The target was a bacterial helicase ATP-binding domain-containing protein.

Target sequence: MNSLPIDAALPALLKALHDRNEVVLQAPPGAGKTTRVPLALLDQPWLAGQTIVMLEPRRLAARAAAERMAKELGEQVGETVGYRIRLESRVGPKTRIEVVTEGILARRLQEDPSLDGIGLIIFDEFHFLPIARKPSISCQKLRSLLSQSLG

Starting binder sequence: ETERERRARRNGWQRVERPPLEGDEDEDGGIQIRIPIDPEESEENRRRGLPYIIFLPEYDDEFADEQFREMREFSREFYRALR

The two are predicted to dock like this:
Amino acid sequence: MNSLPIDAALPALLKALHDRNEVVLQAPPGAGKTTRVPLALLDQPWLAGQTIVMLEPRRLAARAAAERMAKELGEQVGETVGYRIRLESRVGPKTRIEVVTEGILARRLQEDPSLDGIGLIIFDEFHFLPIARKPSISCQKLRSLLSQSLG
Amino acid sequence: ETERERRARRNGWQRVERPPLEGDEDEDGGIQIRIPIDPEESEENRRRGLPYIIFLPEYDDEFADEQFREMREFSREFYRALR
Repeated sequence: MNSLPIDAALPALLKALHDRNEVVLQAPPGAGKTTRVPLALLDQPWLAGQTIVMLEPRRLAARAAAERMAKELGEQVGETVGYRIRLESRVGPKTRIEVVTEGILARRLQEDPSLDGIGLIIFDEFHFLPIARKPSISCQKLRSLLSQSLG
Repeated sequence: ETERERRARRNGWQRVERPPLEGDEDEDGGIQIRIPIDPEESEENRRRGLPYIIFLPEYDDEFADEQFREMREFSREFYRALR
């Protein structure tokens, strides 16, 4: 496995997650966070065998991330790493990392506000600022749903 | 301390210090890890379960205050929605 810039930050990330529920990881494109971070977290005892869900803003990006991680494990998509996007899923009974689009996570939250079975959520490209004049679609839809659930 | 870190701190986020790599003194490298400053709010959210990570690219300093503020508000929204 080739080293990537994010690898040097993994020990501090693990410590941060030991200390807090809320962690922000800032890293430039190409640092490896999308592929290396979910894989490095699989064996954390606090996950207790629960699933890591990673949110990607676009269907192509979600599929590509799952394929890259599966390849890094020497597996096929649908084993340890899978994805769920609109009208297409590749998951199996041993899947521990699910890469999803916003609509999938939003529906899951509506159906189960406790998100039972999920031990960690990673929000990739979850923009909180206007980029080119407005925030990303994934940020707006999910936040609107969270506000409604408070009602 | 950089301007970005000052803005993060005034909006409720602190940087996690990283140990040096073997043989090298590590620079920022564009990779930063941040956690909430307020221990009472963090402990409350920890009791609610379900940790999360936000992956953030480098942003223009012009919007840094808004970005950090919105991430704190998102955290409050998220944990209030979990039941």

All structures here were computed, and every verdict on binding is a prediction from a modeled interface, not a measurement.

Per the model, F74N/L82Y probably left affinity unchanged. In the binder's third helix, F74 had nestled among target F123, F126, F128, R143 and L146, whereas asparagine only grazed target L142. Near the binder's C-terminus, Y82 kept leucine's contact with target L115, reached L109 and hydrogen-bonded to the P113 backbone. Gain may have offset loss, though the pose also shifted. The starting design remained the parent sequence.

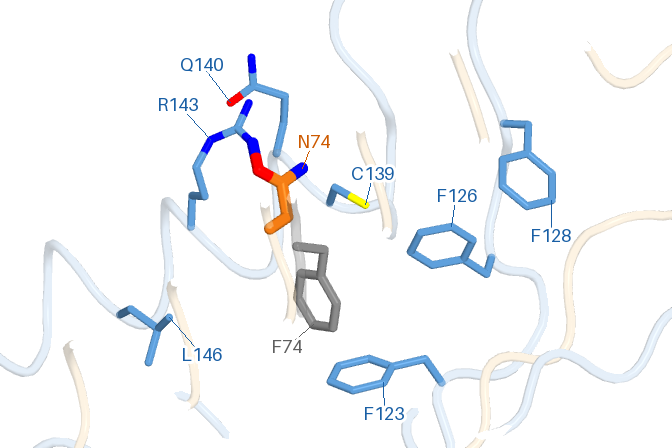
F74N near target F123, F126, F128 and L146, with the old side chain gray, the new one orange and target residues blue. Throughout, dashed lines are the polar contacts of just the one model drawn; the text follows the consensus of the predictions, so the two can differ.

Variant R72V/Y79E had lower predicted affinity than the parent sequence and was dropped. Both mutations faced target E22 from the third helix. Valine removed R72's salt bridge to it, and glutamate put a negative charge where Y79 had rested against it. Either change could plausibly hurt beside an acidic residue.

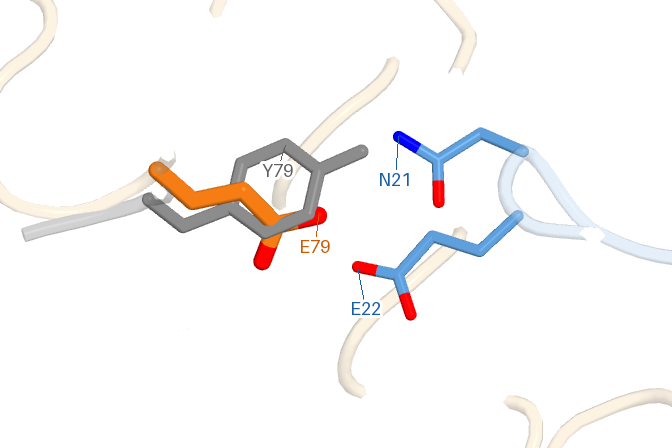
Y79E with target N21 and E22.

With G49A/Y79F introduced, predicted affinity fell sharply, and the pair was discarded. Binder G49, in the loop before the third strand, had made a backbone hydrogen bond to target N21 that alanine lost. Binder F79 no longer held tyrosine's contact with target E22. The loop may have needed glycine's flexibility, or the helix tyrosine's hydroxyl, but the two effects were not separated.

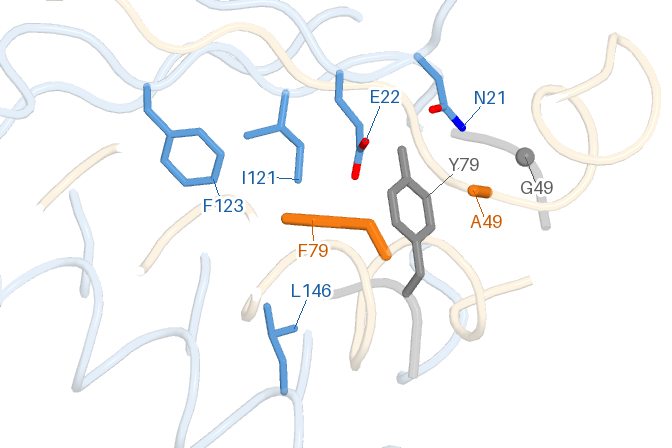
Y79F and G49A with target N21, E22, I121 and F123.

When R34Y/P57Q went into the binder, predicted affinity rose. On the second strand, Y34 kept the backbone pairing with target V24 and leaned against target Q26, to which arginine had hydrogen-bonded. At the end of the third strand, P57 had touched target H127. Q57 instead paired with the backbone of target L25 and A27 and hydrogen-bonded to Q26.

That pairing had belonged to binder L56, so the strand had slipped by one residue. Proline lacks a backbone NH, and replacing it may have allowed the new register, although neither mutation was tested alone. This variant became the parent sequence.

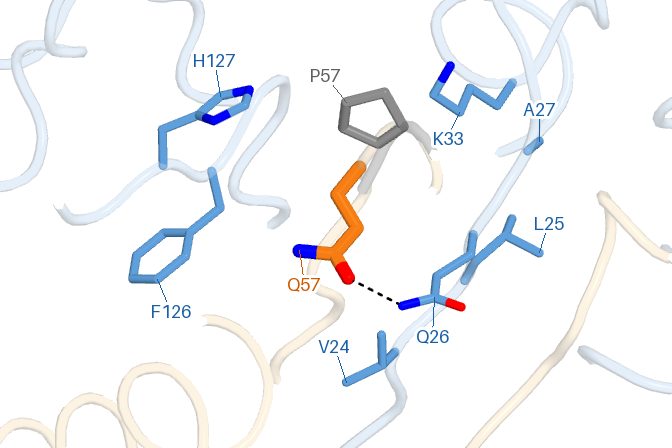
P57Q with target V24, L25, Q26, A27 and H127.

Swapping in F74M/E77R gave a binder predicted to bind much like the parent sequence, so neither mutation was kept. Binder M74 gave up target F123 and L146 but retained F126 and R143 and added C139 and L142, as a flexible hydrophobic side chain can. One helical turn along, binder R77 lay against target L146, where glutamate had only brushed R143.

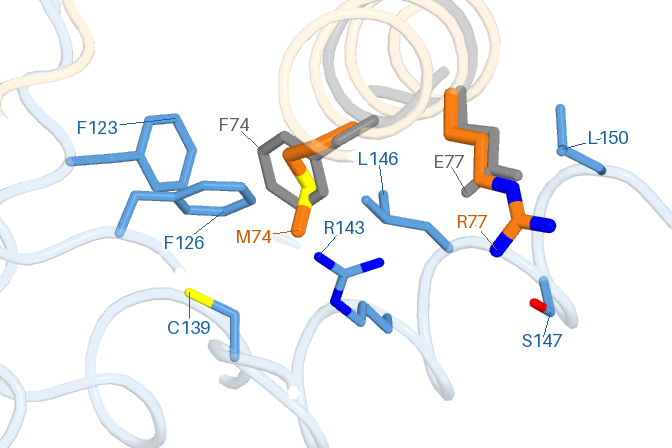
F74M and E77R with target F123, F126, C139, R143 and L146.

According to the model, F63N/E77R probably did not alter affinity, and the parent sequence stayed. In the loop before the third helix, N63 traded phenylalanine's contact with target I131 for one with L129. Binder R77 merely skimmed target S147 and L150. Reversing this charge had now been tolerated twice, suggesting that the glutamate contributed little.

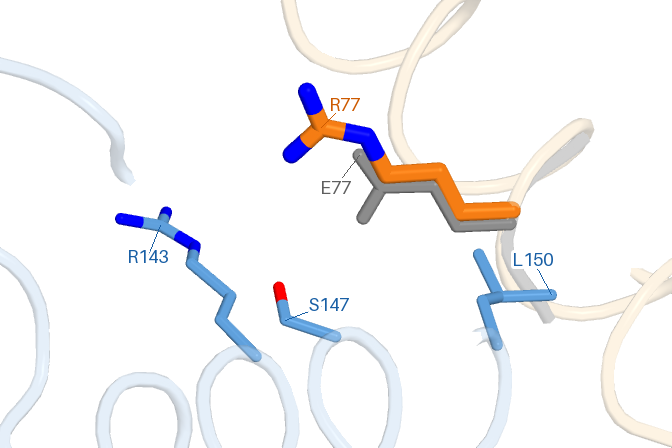
E77R with target R143, S147 and L150.

For variant L21I/I54A, predicted affinity was similar to that of the parent sequence, which was retained. Binder loop residue L21 had hardly reached target A8, so isoleucine had little to lose. On the third strand, A54 lost isoleucine's contacts with target L17 and L120 but still touched I122 and paired with the backbone of I121 and F123. The surviving pairing may explain why so small a side chain sufficed.

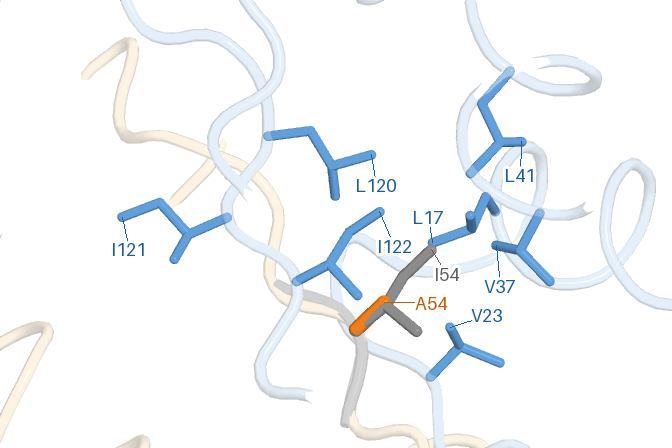
I54A with target L17, L120, I121 and I122.

With Y52M/E70D in place, modeled affinity held steady, and neither was adopted. On the third strand, M52 preserved tyrosine's backbone bonds to target G119 and I121 and its contacts with L17, N21 and W46, losing L120. In the third helix, the shorter D70 still touched target F128 but lost glutamate's salt bridge to R143. Neither the aromatic ring nor that bridge appeared essential.

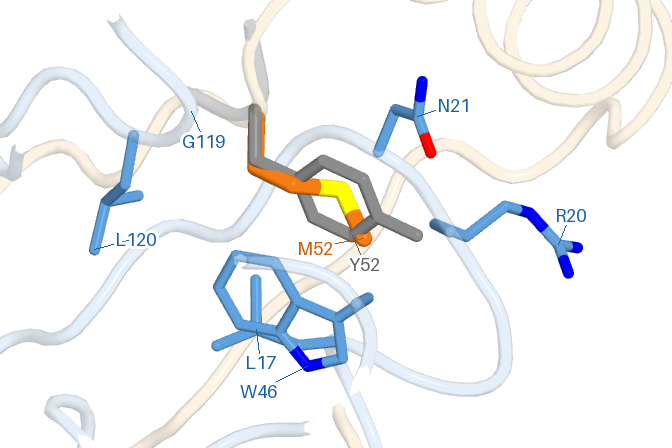
Y52M with target L17, N21, W46 and L120.

When R46H/I54N was put into the binder, predicted affinity dropped steeply, and the pair was set aside. In the second helix, R46 had hydrogen-bonded to the backbone of target H18 and lain against R20, and histidine did neither. Binder N54 left the hydrophobic group of target L17, L120 and I122 and paired with V23 and L25, as in the starting register. Since alanine had been tolerated here, lost bulk alone was an unlikely cause. A polar amide may have suited that greasy site poorly, or the missing arginine may have mattered more.

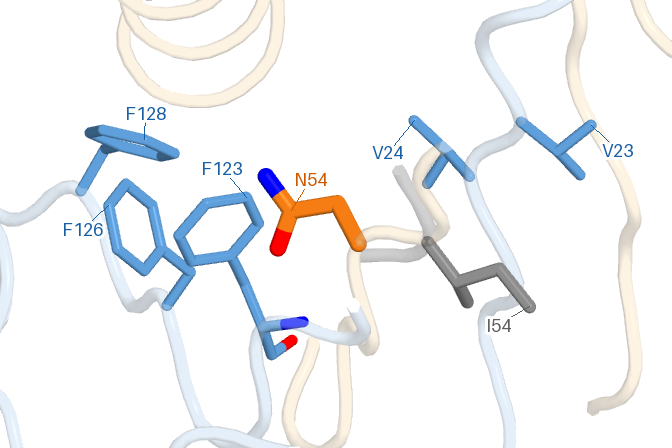
I54N, with the old binder laid onto the new pose, near target V23, V24, F123 and F126.

Swapping in W13F/R83I left the binder about as strong as before in the prediction, and the parent sequence stood. On the first strand, F13 covered target V24 as tryptophan had. At the C-terminus, I83 kept arginine's backbone bond to target P113, a bond needing no particular side chain, and added nonpolar contact with it.

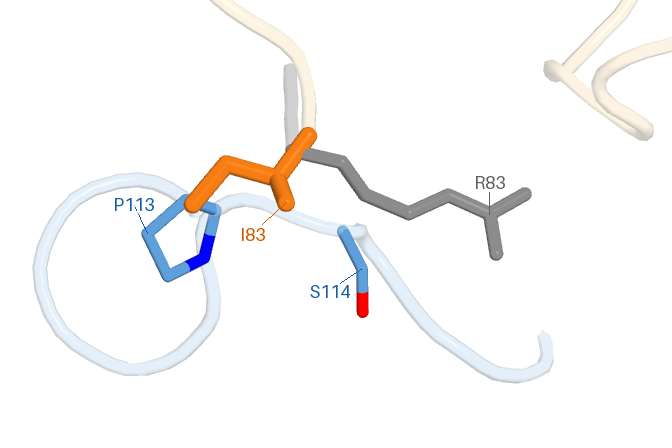
R83I with target P113 and S114.

Per the model, I37N/E70F probably made no difference to affinity, so it was not carried forward. Just past the binder's second strand, N37 lost isoleucine's backbone hydrogen bond to target R20. Binder F70 replaced the salt bridge to target R143 with close contacts to F126, P135 and R143, which may have compensated.

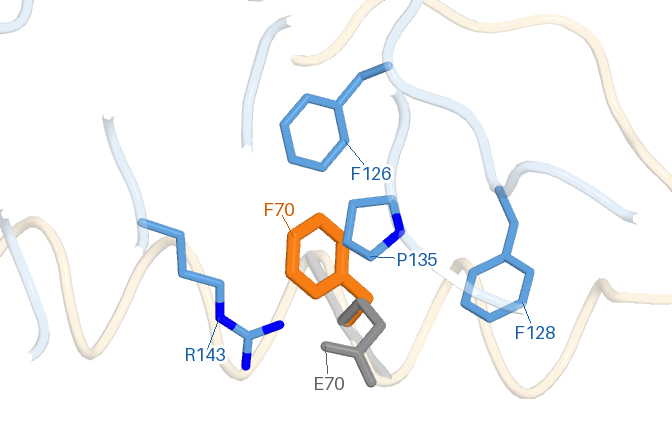
E70F with target F126, F128, P135 and R143.

Variant W13V/I31F came out below the parent sequence in predicted affinity and was rejected. Binder V13 fell out of contact with target V24, which both aromatic residues had reached. On the second strand, F31 kept isoleucine's contacts with target P5, I6 and A27 and added A9, P28 and A31. Touching more residues was not enough. Valine may have been too short, or the ring may have disturbed its neighbors, as binder Y34 also lost target Q26.

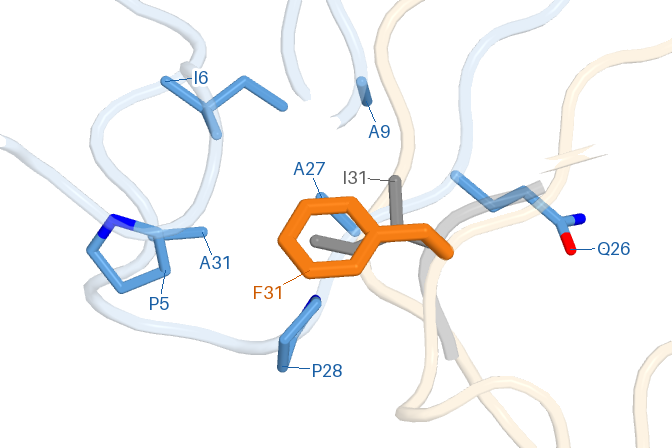
I31F with target P5, I6, A9, A27, P28 and A31.

With I33L/I53T introduced, computed affinity stayed level, and the parent sequence was unchanged. On the second strand, L33 met the same target A12, L13 and L25 as isoleucine. On the third, T53 kept the backbone bonds to target N21 and V23 and the contact with F123. Threonine is beta-branched like isoleucine, which probably helped it fit the strand.

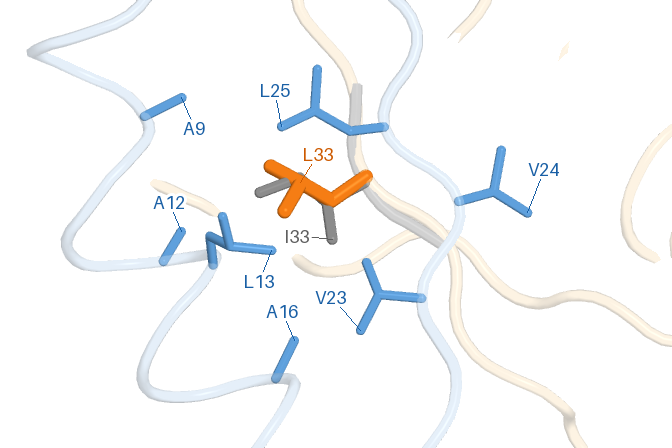
I33L with target A12, L13 and L25.

When Y34S/E77D entered the binder, predicted affinity fell, and both mutations were left behind. Binder S34 still paired with target V24 but no longer covered Q26. Binder D77 touched target L146 and L150, where glutamate had been only marginally engaged with R143. Losing the ring could have cost affinity, but so could aspartate, a poor helix former now beside two leucines.

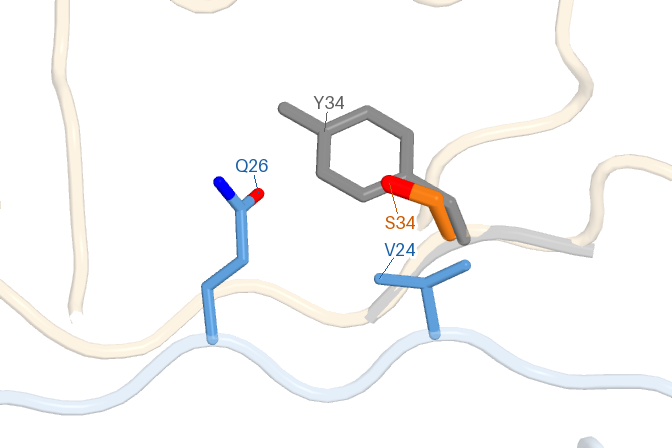
Y34S with target V24 and Q26.

Swapping in P19I/F63N produced a binder predicted to be stronger, and it became the parent sequence. On the first strand, P19 had touched target A12, while I19 settled against A8 and A9, and binder E17 took over A12. Isoleucine favors strands and suits a surface of small nonpolar residues. Binder N63 lost target I131 and found no lasting partner. Because F63N had been neutral alongside E77R, P19I was the likelier contributor, though it was never tested alone.

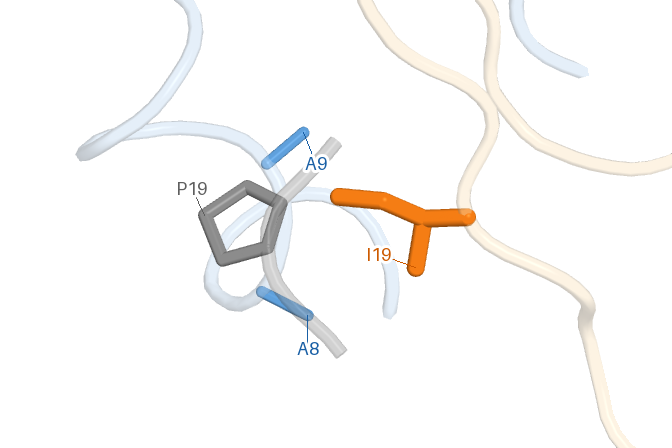
P19I, with the old binder laid onto the new pose, beside target A8 and A9.

By the model's estimate, Y34D/E66R probably did not change affinity, and it was not kept. Binder D34 held the backbone pairing with target V24 but lost tyrosine's side-chain contacts with V24 and Q26. Position 66, in the third helix, engaged the target neither before nor after. The ring thus seemed dispensable in this parent sequence, cautioning against blaming serine alone for the earlier decline.

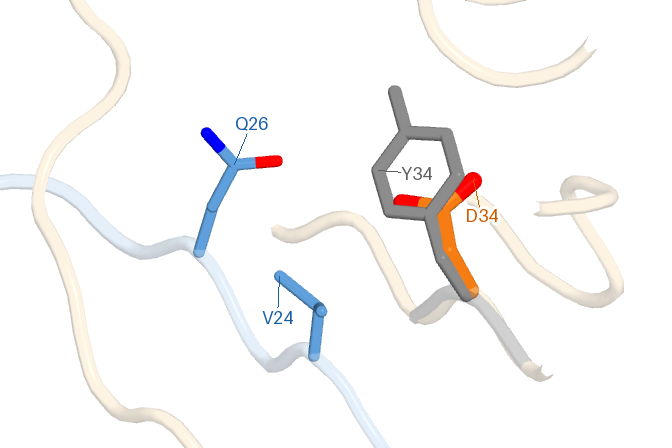
Y34D with target V24 and Q26.

Variant E70R/R83P matched the parent sequence in predicted affinity and did not replace it. Binder E70 by now only grazed target F126, H127 and F128, whereas the longer arginine hydrogen-bonded to the backbone of A132 and K134. Binder P83 touched target P113 and S114 but, lacking an NH, lost the backbone bond to P113. The changes may have balanced.

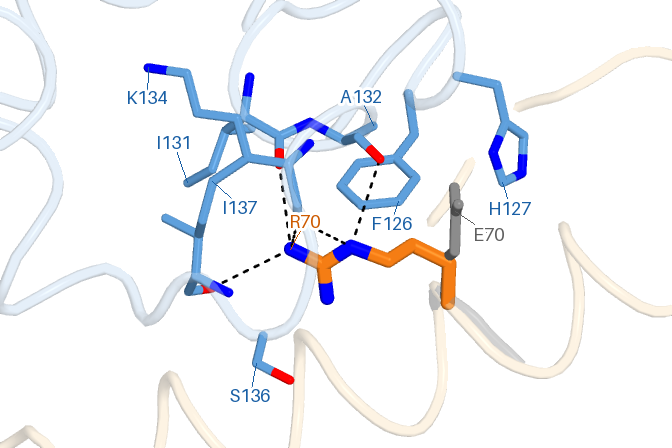
E70R with target F126, H127, A132 and K134.

The best design carried P19I/R34Y/P57Q/F63N. It was predicted to bind far better than the starting design, with a confidently modeled interface.

Final binder sequence: ETERERRARRNGWQRVERIPLEGDEDEDGGIQIYIPIDPEESEENRRRGLPYIIFLQEYDDENADEQFREMREFSREFYRALR

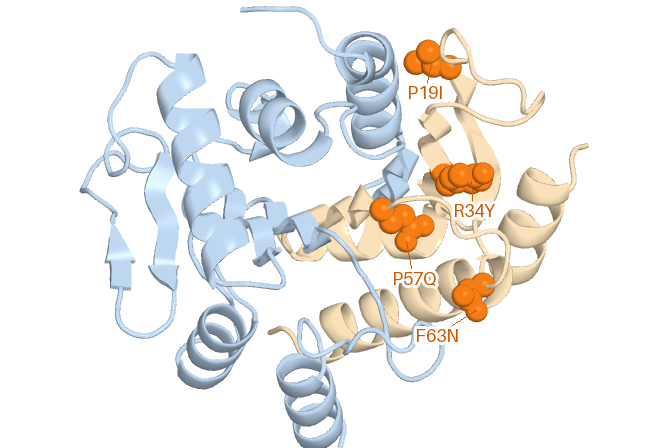
The final complex, with the target pale blue, the binder pale orange and side chains that differ from the start as orange spheres.

Above all, the predictions favored strand pairing. Binder positions 52 to 57 ran between target N21 to A27 and G119 to E125, while binder Q32 and Y34 paired with target Q26 and V24. Both improvements included replacing a strand proline, with isoleucine at 19 and glutamine at 57. Nonpolar side chains suited binder positions 19, 31 and 33 against the target's first helix, and 52, 54 and 56 against its hydrophobic core, with some latitude in size. An aromatic residue at binder 13 covered target V24.

Around target H18 to E22, the favored design kept binder R46, G49, R72 and Y79, and every variant that changed one of them was predicted to be weaker. Binder F74 and F78 lay against target L146 and its neighbors, although 74 accepted substitutes, as did 63, 66, 70 and 83. With the caveat that mutations always came in pairs, the predictions argued against an acid facing target E22, a polar residue at binder 54, valine at 13 combined with phenylalanine at 31, and serine at 34 combined with aspartate at 77.